Shaping a minibinder for a YolD-like protein

A binder for this site on a YolD-like family protein from Bacillales has to cover exposed hydrophobic side chains while accommodating the charged and polar groups among them. The structures and outcomes described here were computed with a model and remain unverified predictions.

Target sequence: MLKDRGTKKWQGFFLTEHVSMLKKMDIEDRKVRKPVLDEQQKLEINDLLVLSLQDGEPIQITLWLDGFIEEIGPFTITKIAPYKRRLYGLYKGGNHSFSFDSLIGAKRI

Starting minibinder, 77 residues: SMDEEIAKELKETSEKLIELLKEKLKEEIGSDLSMPIQALIKMFEYIIKKIENGENIEPIAAEFEDILEDTIKILAQ

Structure prediction before any mutation:
């Protein structure tokens, strides 16, 4: 009976959609806006990036990724690709990369 | 010497590229391009510092050529 199956399927679909919508609302509520960096903050971050590139000094990196802040470190910069807007380095014994667009902080360890 | 002439040319060209990048940066304040431009400026400043410290010119010239390609692409945007 199509109406009965359709009704049960639609009721299950509505419950699943409500749970999914509540999860999306919870995720969006926990997201933070991308921090706005002034030019002095950008300069200070770049000083550390290039120092790490030149001297191999490990640094702590702070990233903003789709509403969430992540800290990664110790991280050593091995390549800066300004045109591609990517940074490359070593983290936990492996090669990793991230975008300048996600980069919101750096500090010495 | 030839190394001294190469060093002078690399330093003078790096200084000119820094000036061009600083002008581009004024146009890009607040944009996603400003941090990559500042990275390039800092990298050329290190090249100048290495030249002024009398470091071996061959590795400096290689680093300069790598950075130059990205600089040309960014300035052409």
């Amino acid at each position: 009976m199509l109406k009965d199956r359709g009704t049960k399927k639609w009721q299950g679909f509505f419950l699943t959609e409500h749970v999914s919508m509540l999860k999306k609302m919870d995720i969006e509520d926990r997201k933070v806006r991308k921090p706005v960096l002034d030019e002095q903050q950008k300069l200070e971050i770049n000083d550390l990036l290039v120092l790490s590139l030149q001297d191999g000094e490990p640094i702590q990196i702070t990233l903003w990724l789709d509403g969430f802040i992540e800290e990664i470190g110790p991280f050593t910069i091995t390549k800066i690709a300004p045109y591609k807007r990517r940074l490359y380095g070593l983290y936990k014994g492996g090669n990793h990369s991230f975008s300048f667009d996600s980069l919101i902080g750096a500090k010495r360890i | 010497s030839m190394d001294e002439e190469i060093a002078k040319e690399l330093k003078e060209t790096s200084e000119k590229l820094i000036e061009l990048l600083k002008e581009k940066l004024k146009e890009e304040i607040g944009s996603d391009l400003s941090m990559p431009i500042q990275a390039l400026i800092k990298m050329f400043e290190y090249i100048i510092k290495k030249i002024e410290n009398g470091e071996n010119i061959e590795p400096i010239a290689a680093e300069f050529e790598d950075i130059l390609e990205d600089t040309i692409k960014i300035l052409a945007q």

At the start, the binder's second helix lay across the site, flanked by the preceding loop and the third helix. Each candidate was made from, and compared with, the best design so far, called the incumbent.

The first candidate had leucine in place of both Pro36 and Ile74, and was predicted to bind far worse. Pro36, in the second helix, had rested against target Pro82, Arg85 and Phe100, while Ile74, in the third, met target Pro82 and Tyr83. The candidate could not be placed reliably on the target. Leucine may have fitted this patch poorly, but neither edit could be blamed alone.

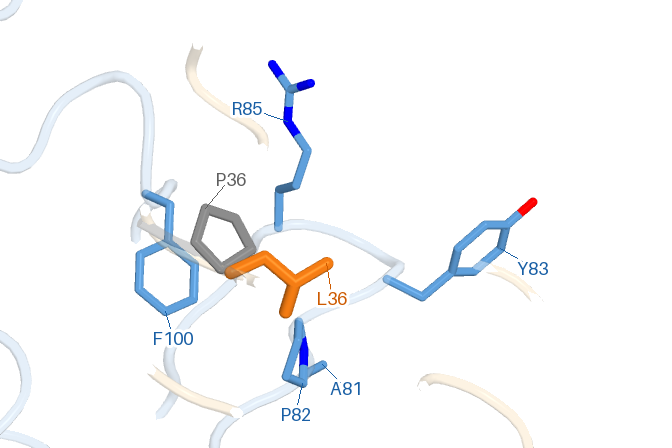
Leucine (orange) in place of Pro36 (gray), laid onto the earlier pose, with target Pro82, Arg85 and Phe100 in blue. Throughout, dashed lines are the polar contacts of just the one model drawn; the text follows the consensus of the predictions, so the two can differ.

Phenylalanine in place of Tyr46, with tyrosine in place of Lys73, was strongly disfavored by the calculation. Position 46 still touched target Val50 and Gln54, and position 73 still touched target Tyr83. A hydroxyl and a positive charge were gone from their respective sites, but the contacts did not explain the loss.

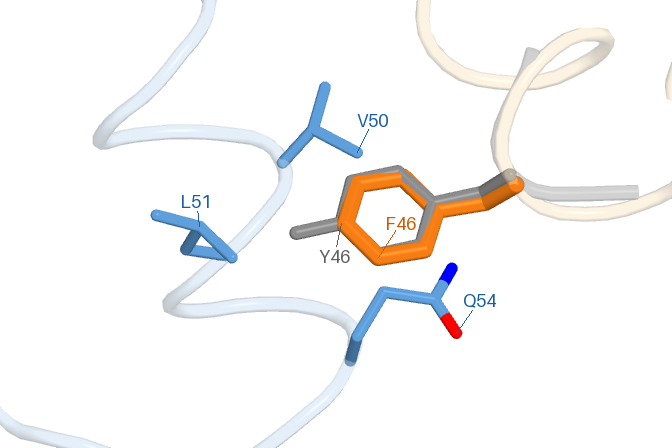
Phenylalanine in place of Tyr46, with target Val50 and Gln54.

Methionine in place of Gln38, in the second helix, gave a predicted gain. Glutamine had hydrogen-bonded to target Glu39 and the backbone of target Leu43. Methionine instead lay against target Glu39, Lys42, Leu43 and Asn46, and the backbone of binder Ala39 gained a hydrogen bond to that asparagine. A flexible nonpolar chain probably suited the carbon-rich parts of these residues. This candidate became the incumbent.

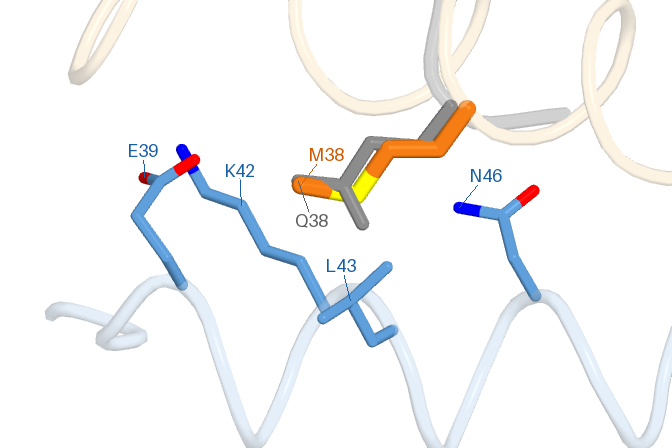
Methionine in place of Gln38, with target Glu39, Lys42, Leu43 and Asn46.

In the loop, tyrosine in place of Gly30 and glutamate in place of Asp32 were together predicted to be helpful, and both were kept. Position 30 lost its backbone hydrogen bond to target Glu39, while the backbone of binder Ile29 gained one to target Lys42. Glu32 retained the salt bridge to target Arg85. Since the tyrosine found no lasting partner, the loop may simply have settled more favorably.

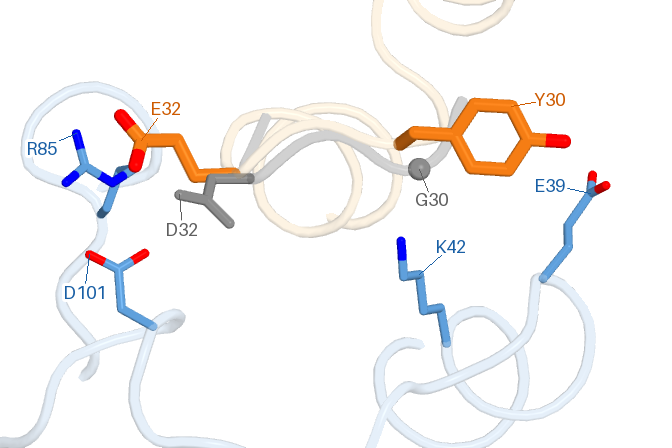
Tyrosine in place of Gly30 and glutamate in place of Asp32, with target Glu39, Lys42 and Arg85.

Glutamate in place of Ser34 brought a large predicted loss. The serine had hydrogen-bonded to target Lys42, and with glutamate no dependable binding arrangement emerged. Opposite charges attract, but the longer side chain may have had no room here.

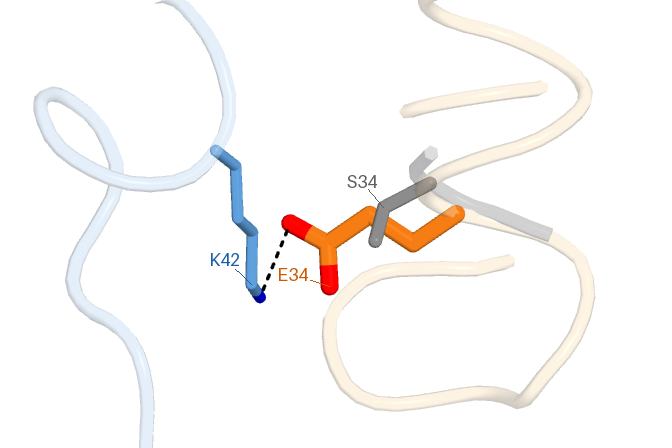
Glutamate in place of Ser34, with target Lys42.

Glutamate in place of Asp70, in the third helix, was predicted to bind worse. It still touched target Pro82 and bonded to the backbone of target Tyr83, but no longer packed against that tyrosine. Binder Ile29 also lost its contacts, suggesting that the extra carbon shifted the binder, at a cost that new contacts elsewhere did not repay.

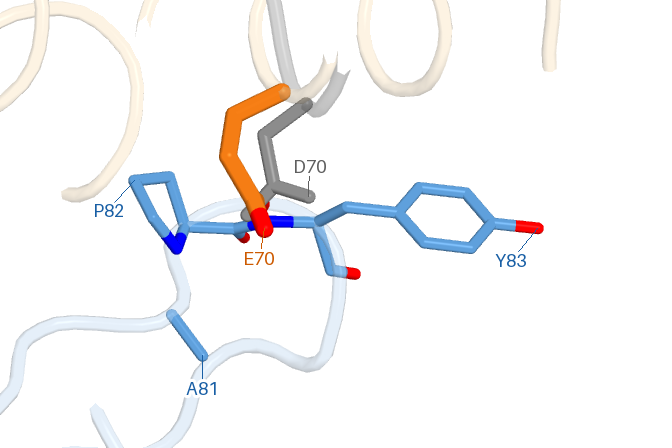
Glutamate in place of Asp70, with target Pro82 and Tyr83.

The next candidate combined glutamate in place of Thr13, lysine in place of Leu68 and glutamate in place of Asp70, and the predicted effect was positive. Glu70 made the same contacts as when tried alone, and positions 13 and 68, in the first and third helices, had no steady target partner before or after. One or both of those edits presumably helped indirectly, through overall charge or the binder's fold. All three were carried forward.

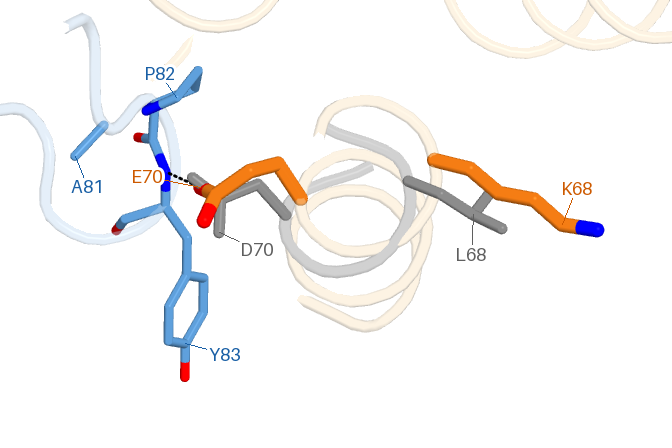
Glutamate in place of Asp70 and lysine in place of Leu68, with target Pro82 and Tyr83.

Glycine in place of the binder's Lys42, with arginine in place of Lys50, was predicted to be harmful. Glycine gave up a salt bridge to target Asp47 and only grazed target Val50, while arginine lost the hydrogen bond to target Gln54. Binder Met43 and Tyr46 also left that valine, so this end of the second helix apparently loosened.

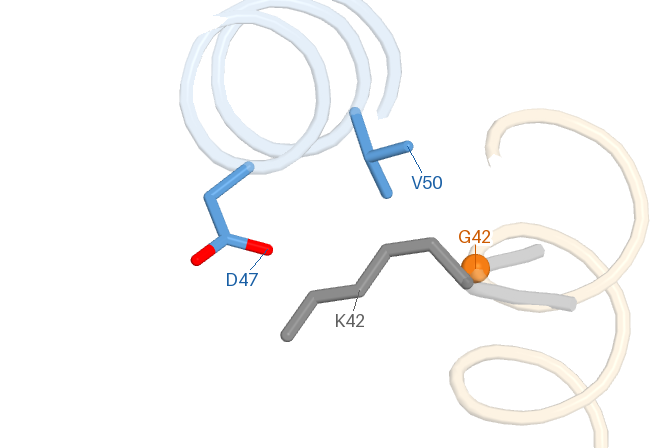
Glycine in place of binder Lys42, with target Asp47 and Val50.

Tryptophan in place of Met38 was predicted to be harmless, but no better, and was not kept. It preserved packing with target Lys42, Leu43 and Asn46 and added a hydrogen bond to target Glu39. There seemed to be room for a large ring, though no reward for it.

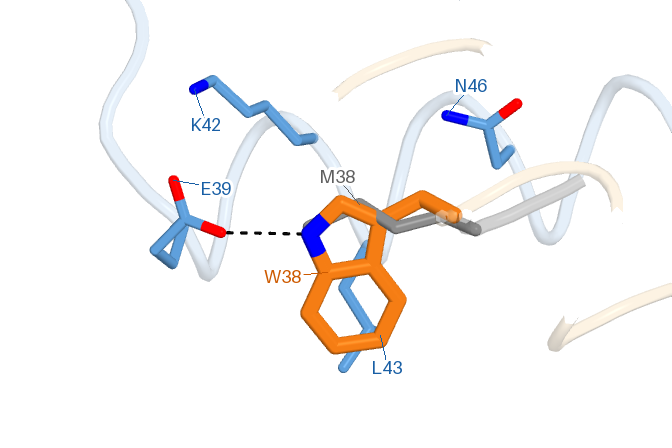
Tryptophan in place of Met38, with target Glu39, Lys42, Leu43 and Asn46.

With methionine in place of Leu40 and leucine in place of Ile74, the predicted effect was negative. Position 40 still met target Pro82, but Leu74 scarcely reached target Pro82 and Tyr83, where isoleucine had fitted closely. The altered branching may have mattered, although the methionine could have contributed.

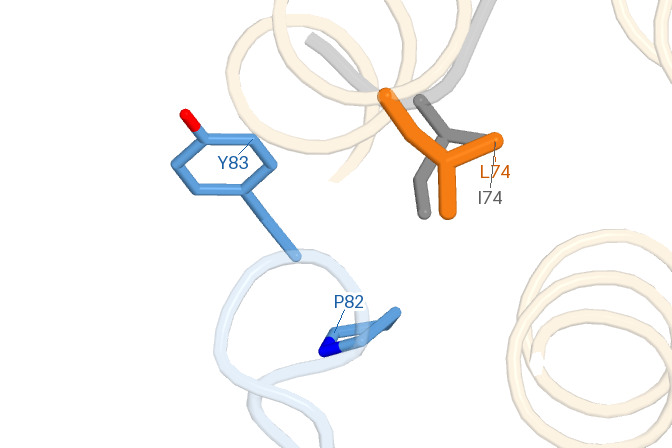
Leucine in place of Ile74, with target Pro82 and Tyr83.

Isoleucine in place of binder Lys42 left predicted binding about the same, and the incumbent stayed. The salt bridge to target Asp47 gave way to packing against target Asn46, Asp47 and Val50. Nonpolar contact could apparently stand in for the charge pair.

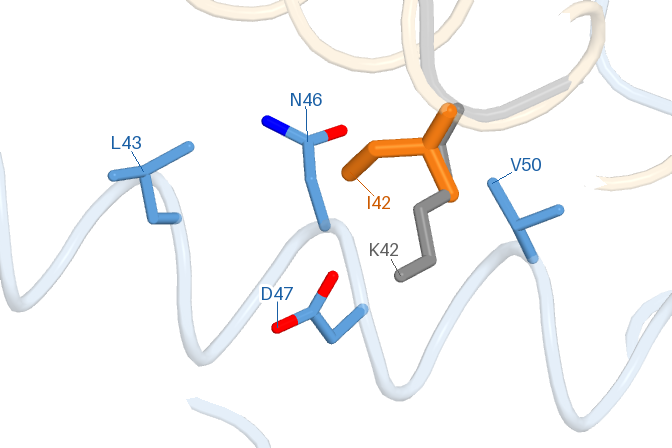
Isoleucine in place of binder Lys42, with target Asn46, Asp47 and Val50.

Asparagine in place of Met35 was predicted to bind far worse. Methionine had reached from the second helix to target Lys42, Ile45 and Phe100. Asparagine hydrogen-bonded to target Asn46 but lost Ile45, and binder Ala39 lost its own bond to Asn46. A short polar group was probably a poor match for this hydrophobic spot.

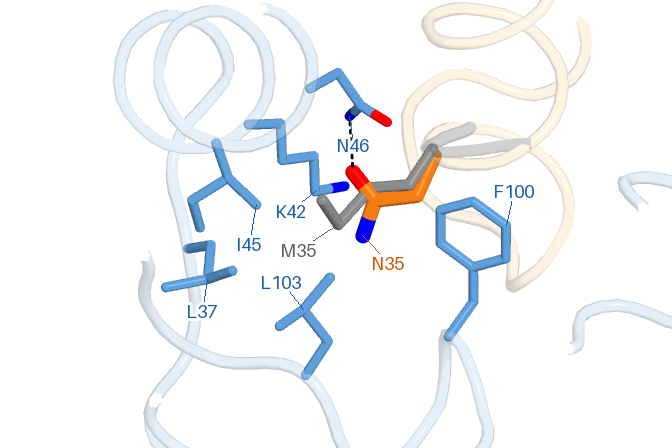
Asparagine in place of Met35, with target Ile45, Asn46 and Phe100.

Methionine in place of Ile29, alanine in place of Pro36 and threonine in place of binder Lys42 produced a large predicted loss. Met29 kept the loop's contacts, but alanine lost target Arg85 and Phe100, and threonine could not form the salt bridge to target Asp47. Because that bridge had already seemed replaceable, the missing proline was a plausible, though unisolated, cause.

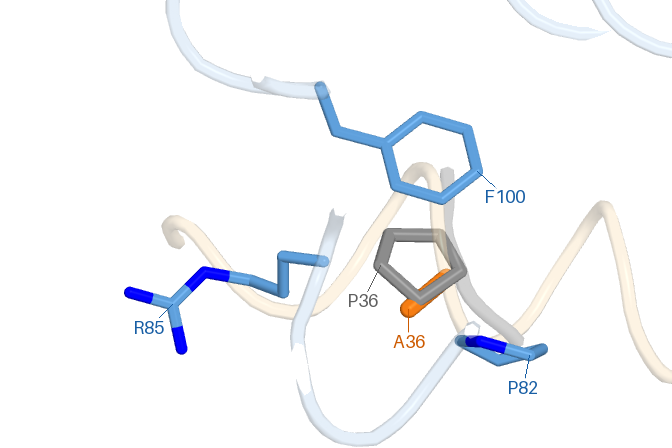
Alanine in place of Pro36, with target Pro82, Arg85 and Phe100.

Isoleucine in place of Glu32, tryptophan in place of Leu33 and leucine in place of Met38 were neutral in the calculation and were not adopted. Ile32 shed both the salt bridge to target Arg85 and a likely repulsion from target Asp101. Trp33 leaned on target Tyr83 and Arg85, where leucine had only brushed the arginine, while Leu38 lost target Leu43. Gains and losses may have cancelled.

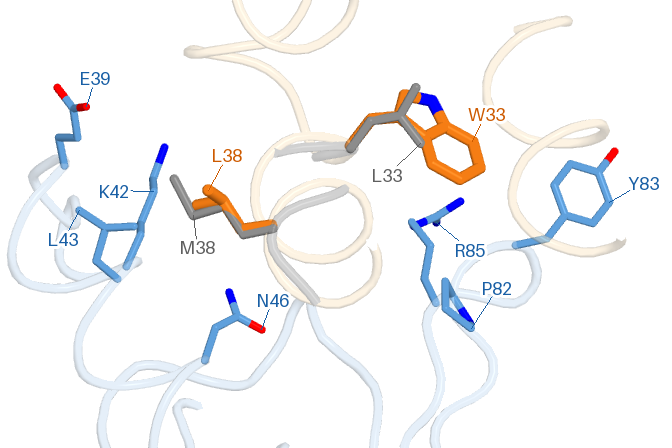
Leucine in place of Met38 and tryptophan in place of Leu33, with target Leu43, Tyr83 and Arg85.

Arginine in place of Lys73 made little predicted difference, so lysine remained. Both lay against target Tyr83, and either long, positive side chain seemed to suit the aromatic ring.

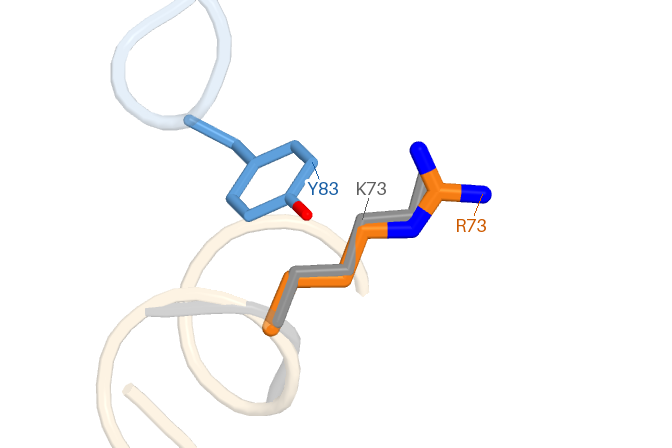
Arginine in place of Lys73, with target Tyr83.

Proline in place of Glu32 was predicted to be harmless, without displacing the incumbent. It still touched target Arg85, but without the salt bridge. Glutamate's attraction to that arginine may have been offset all along by its closeness to target Asp101.

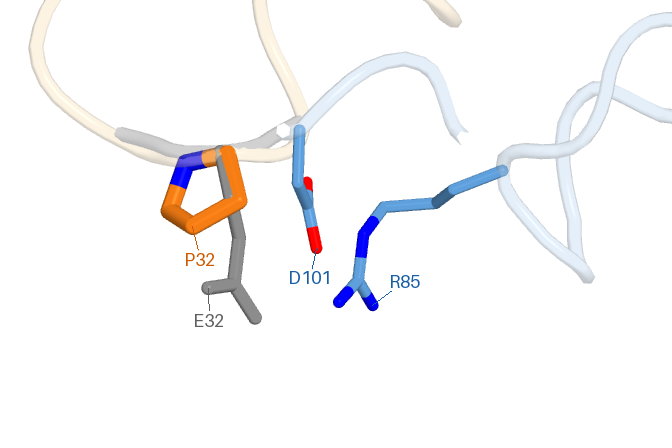
Proline in place of Glu32, with target Arg85 and Asp101.

Glycine in place of Pro36, with arginine in place of binder Lys42, was predicted to be very harmful. Arginine preserved the contacts with target Asp47 and Val50, whereas glycine lost target Arg85 and hardly met target Pro82 and Phe100. This suggested, without proving, that the proline ring supplied useful packing or rigidity.

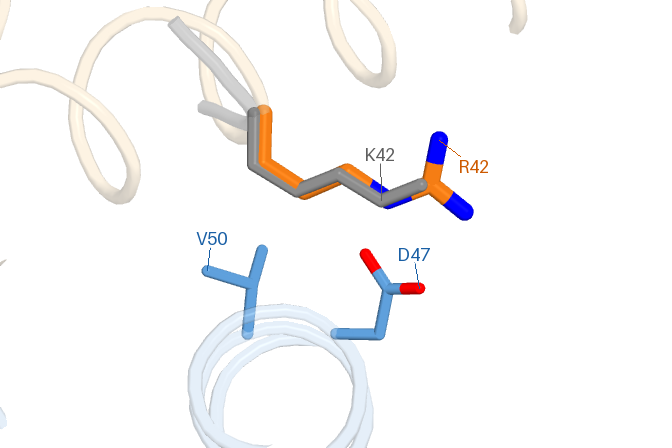
Arginine in place of binder Lys42, with target Asp47 and Val50.

Phenylalanine in place of Ile29, isoleucine in place of Leu40 and proline in place of Glu63 were heavily disfavored by the calculation. Positions 29 and 40 kept their partners, but position 63 lost its hydrogen bond to target Gln54, and binder Met38 and Ala39 lost target Asn46. Proline, lacking a backbone amide hydrogen, may have distorted the third helix, though its effect was not separated from the others.

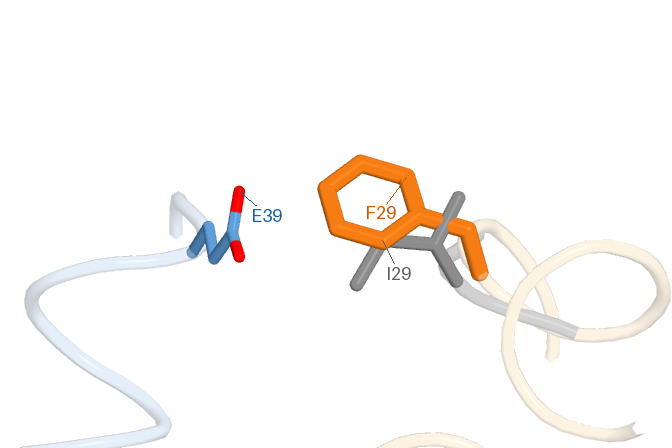
Phenylalanine in place of Ile29, with target Glu39.

The best design was therefore the seventh candidate, carrying Glu13, Tyr30, Glu32, Met38, Lys68 and Glu70. It was predicted to bind far better than the starting design, with a confidently modelled interface.

Final sequence: SMDEEIAKELKEESEKLIELLKEKLKEEIYSELSMPIMALIKMFEYIIKKIENGENIEPIAAEFEDIKEETIKILAQ

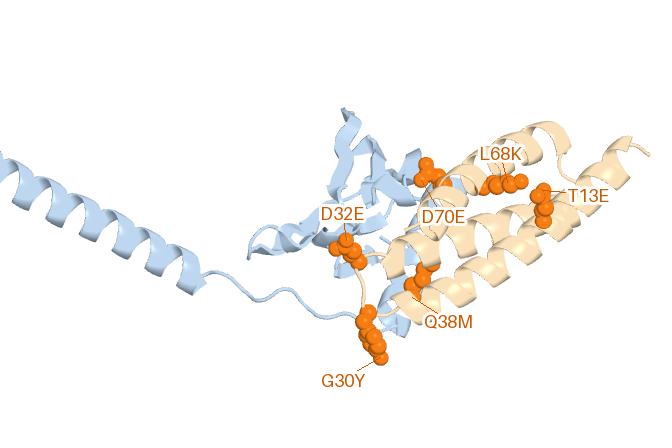
The final complex, with the target pale blue, the binder pale orange and the changed side chains as orange spheres.

The predictions favored an interface carried by the binder's second helix: a long nonpolar side chain at 35 for target Ile45 and Phe100, proline at 36 beside target Pro82, and a sizeable hydrophobic residue, methionine or tryptophan, at 38. They also favored a small hydrogen-bonding serine at 34, and lysine or isoleucine at 42 to cover target Val50. Around this core, the best design had Ile74 and a long basic residue at 73 against target Tyr83, and polar partners at 50 and 63 for target Gln54. Binder position 32 did not need a charge.

The calculation argued against glutamate at 34, a short polar residue at 35 and glutamate at 70 on its own. On the less certain evidence of combined edits, it also disfavored replacing Pro36 or Ile74, putting glycine at 42 or proline at 63, and pairing phenylalanine at 46 with tyrosine at 73.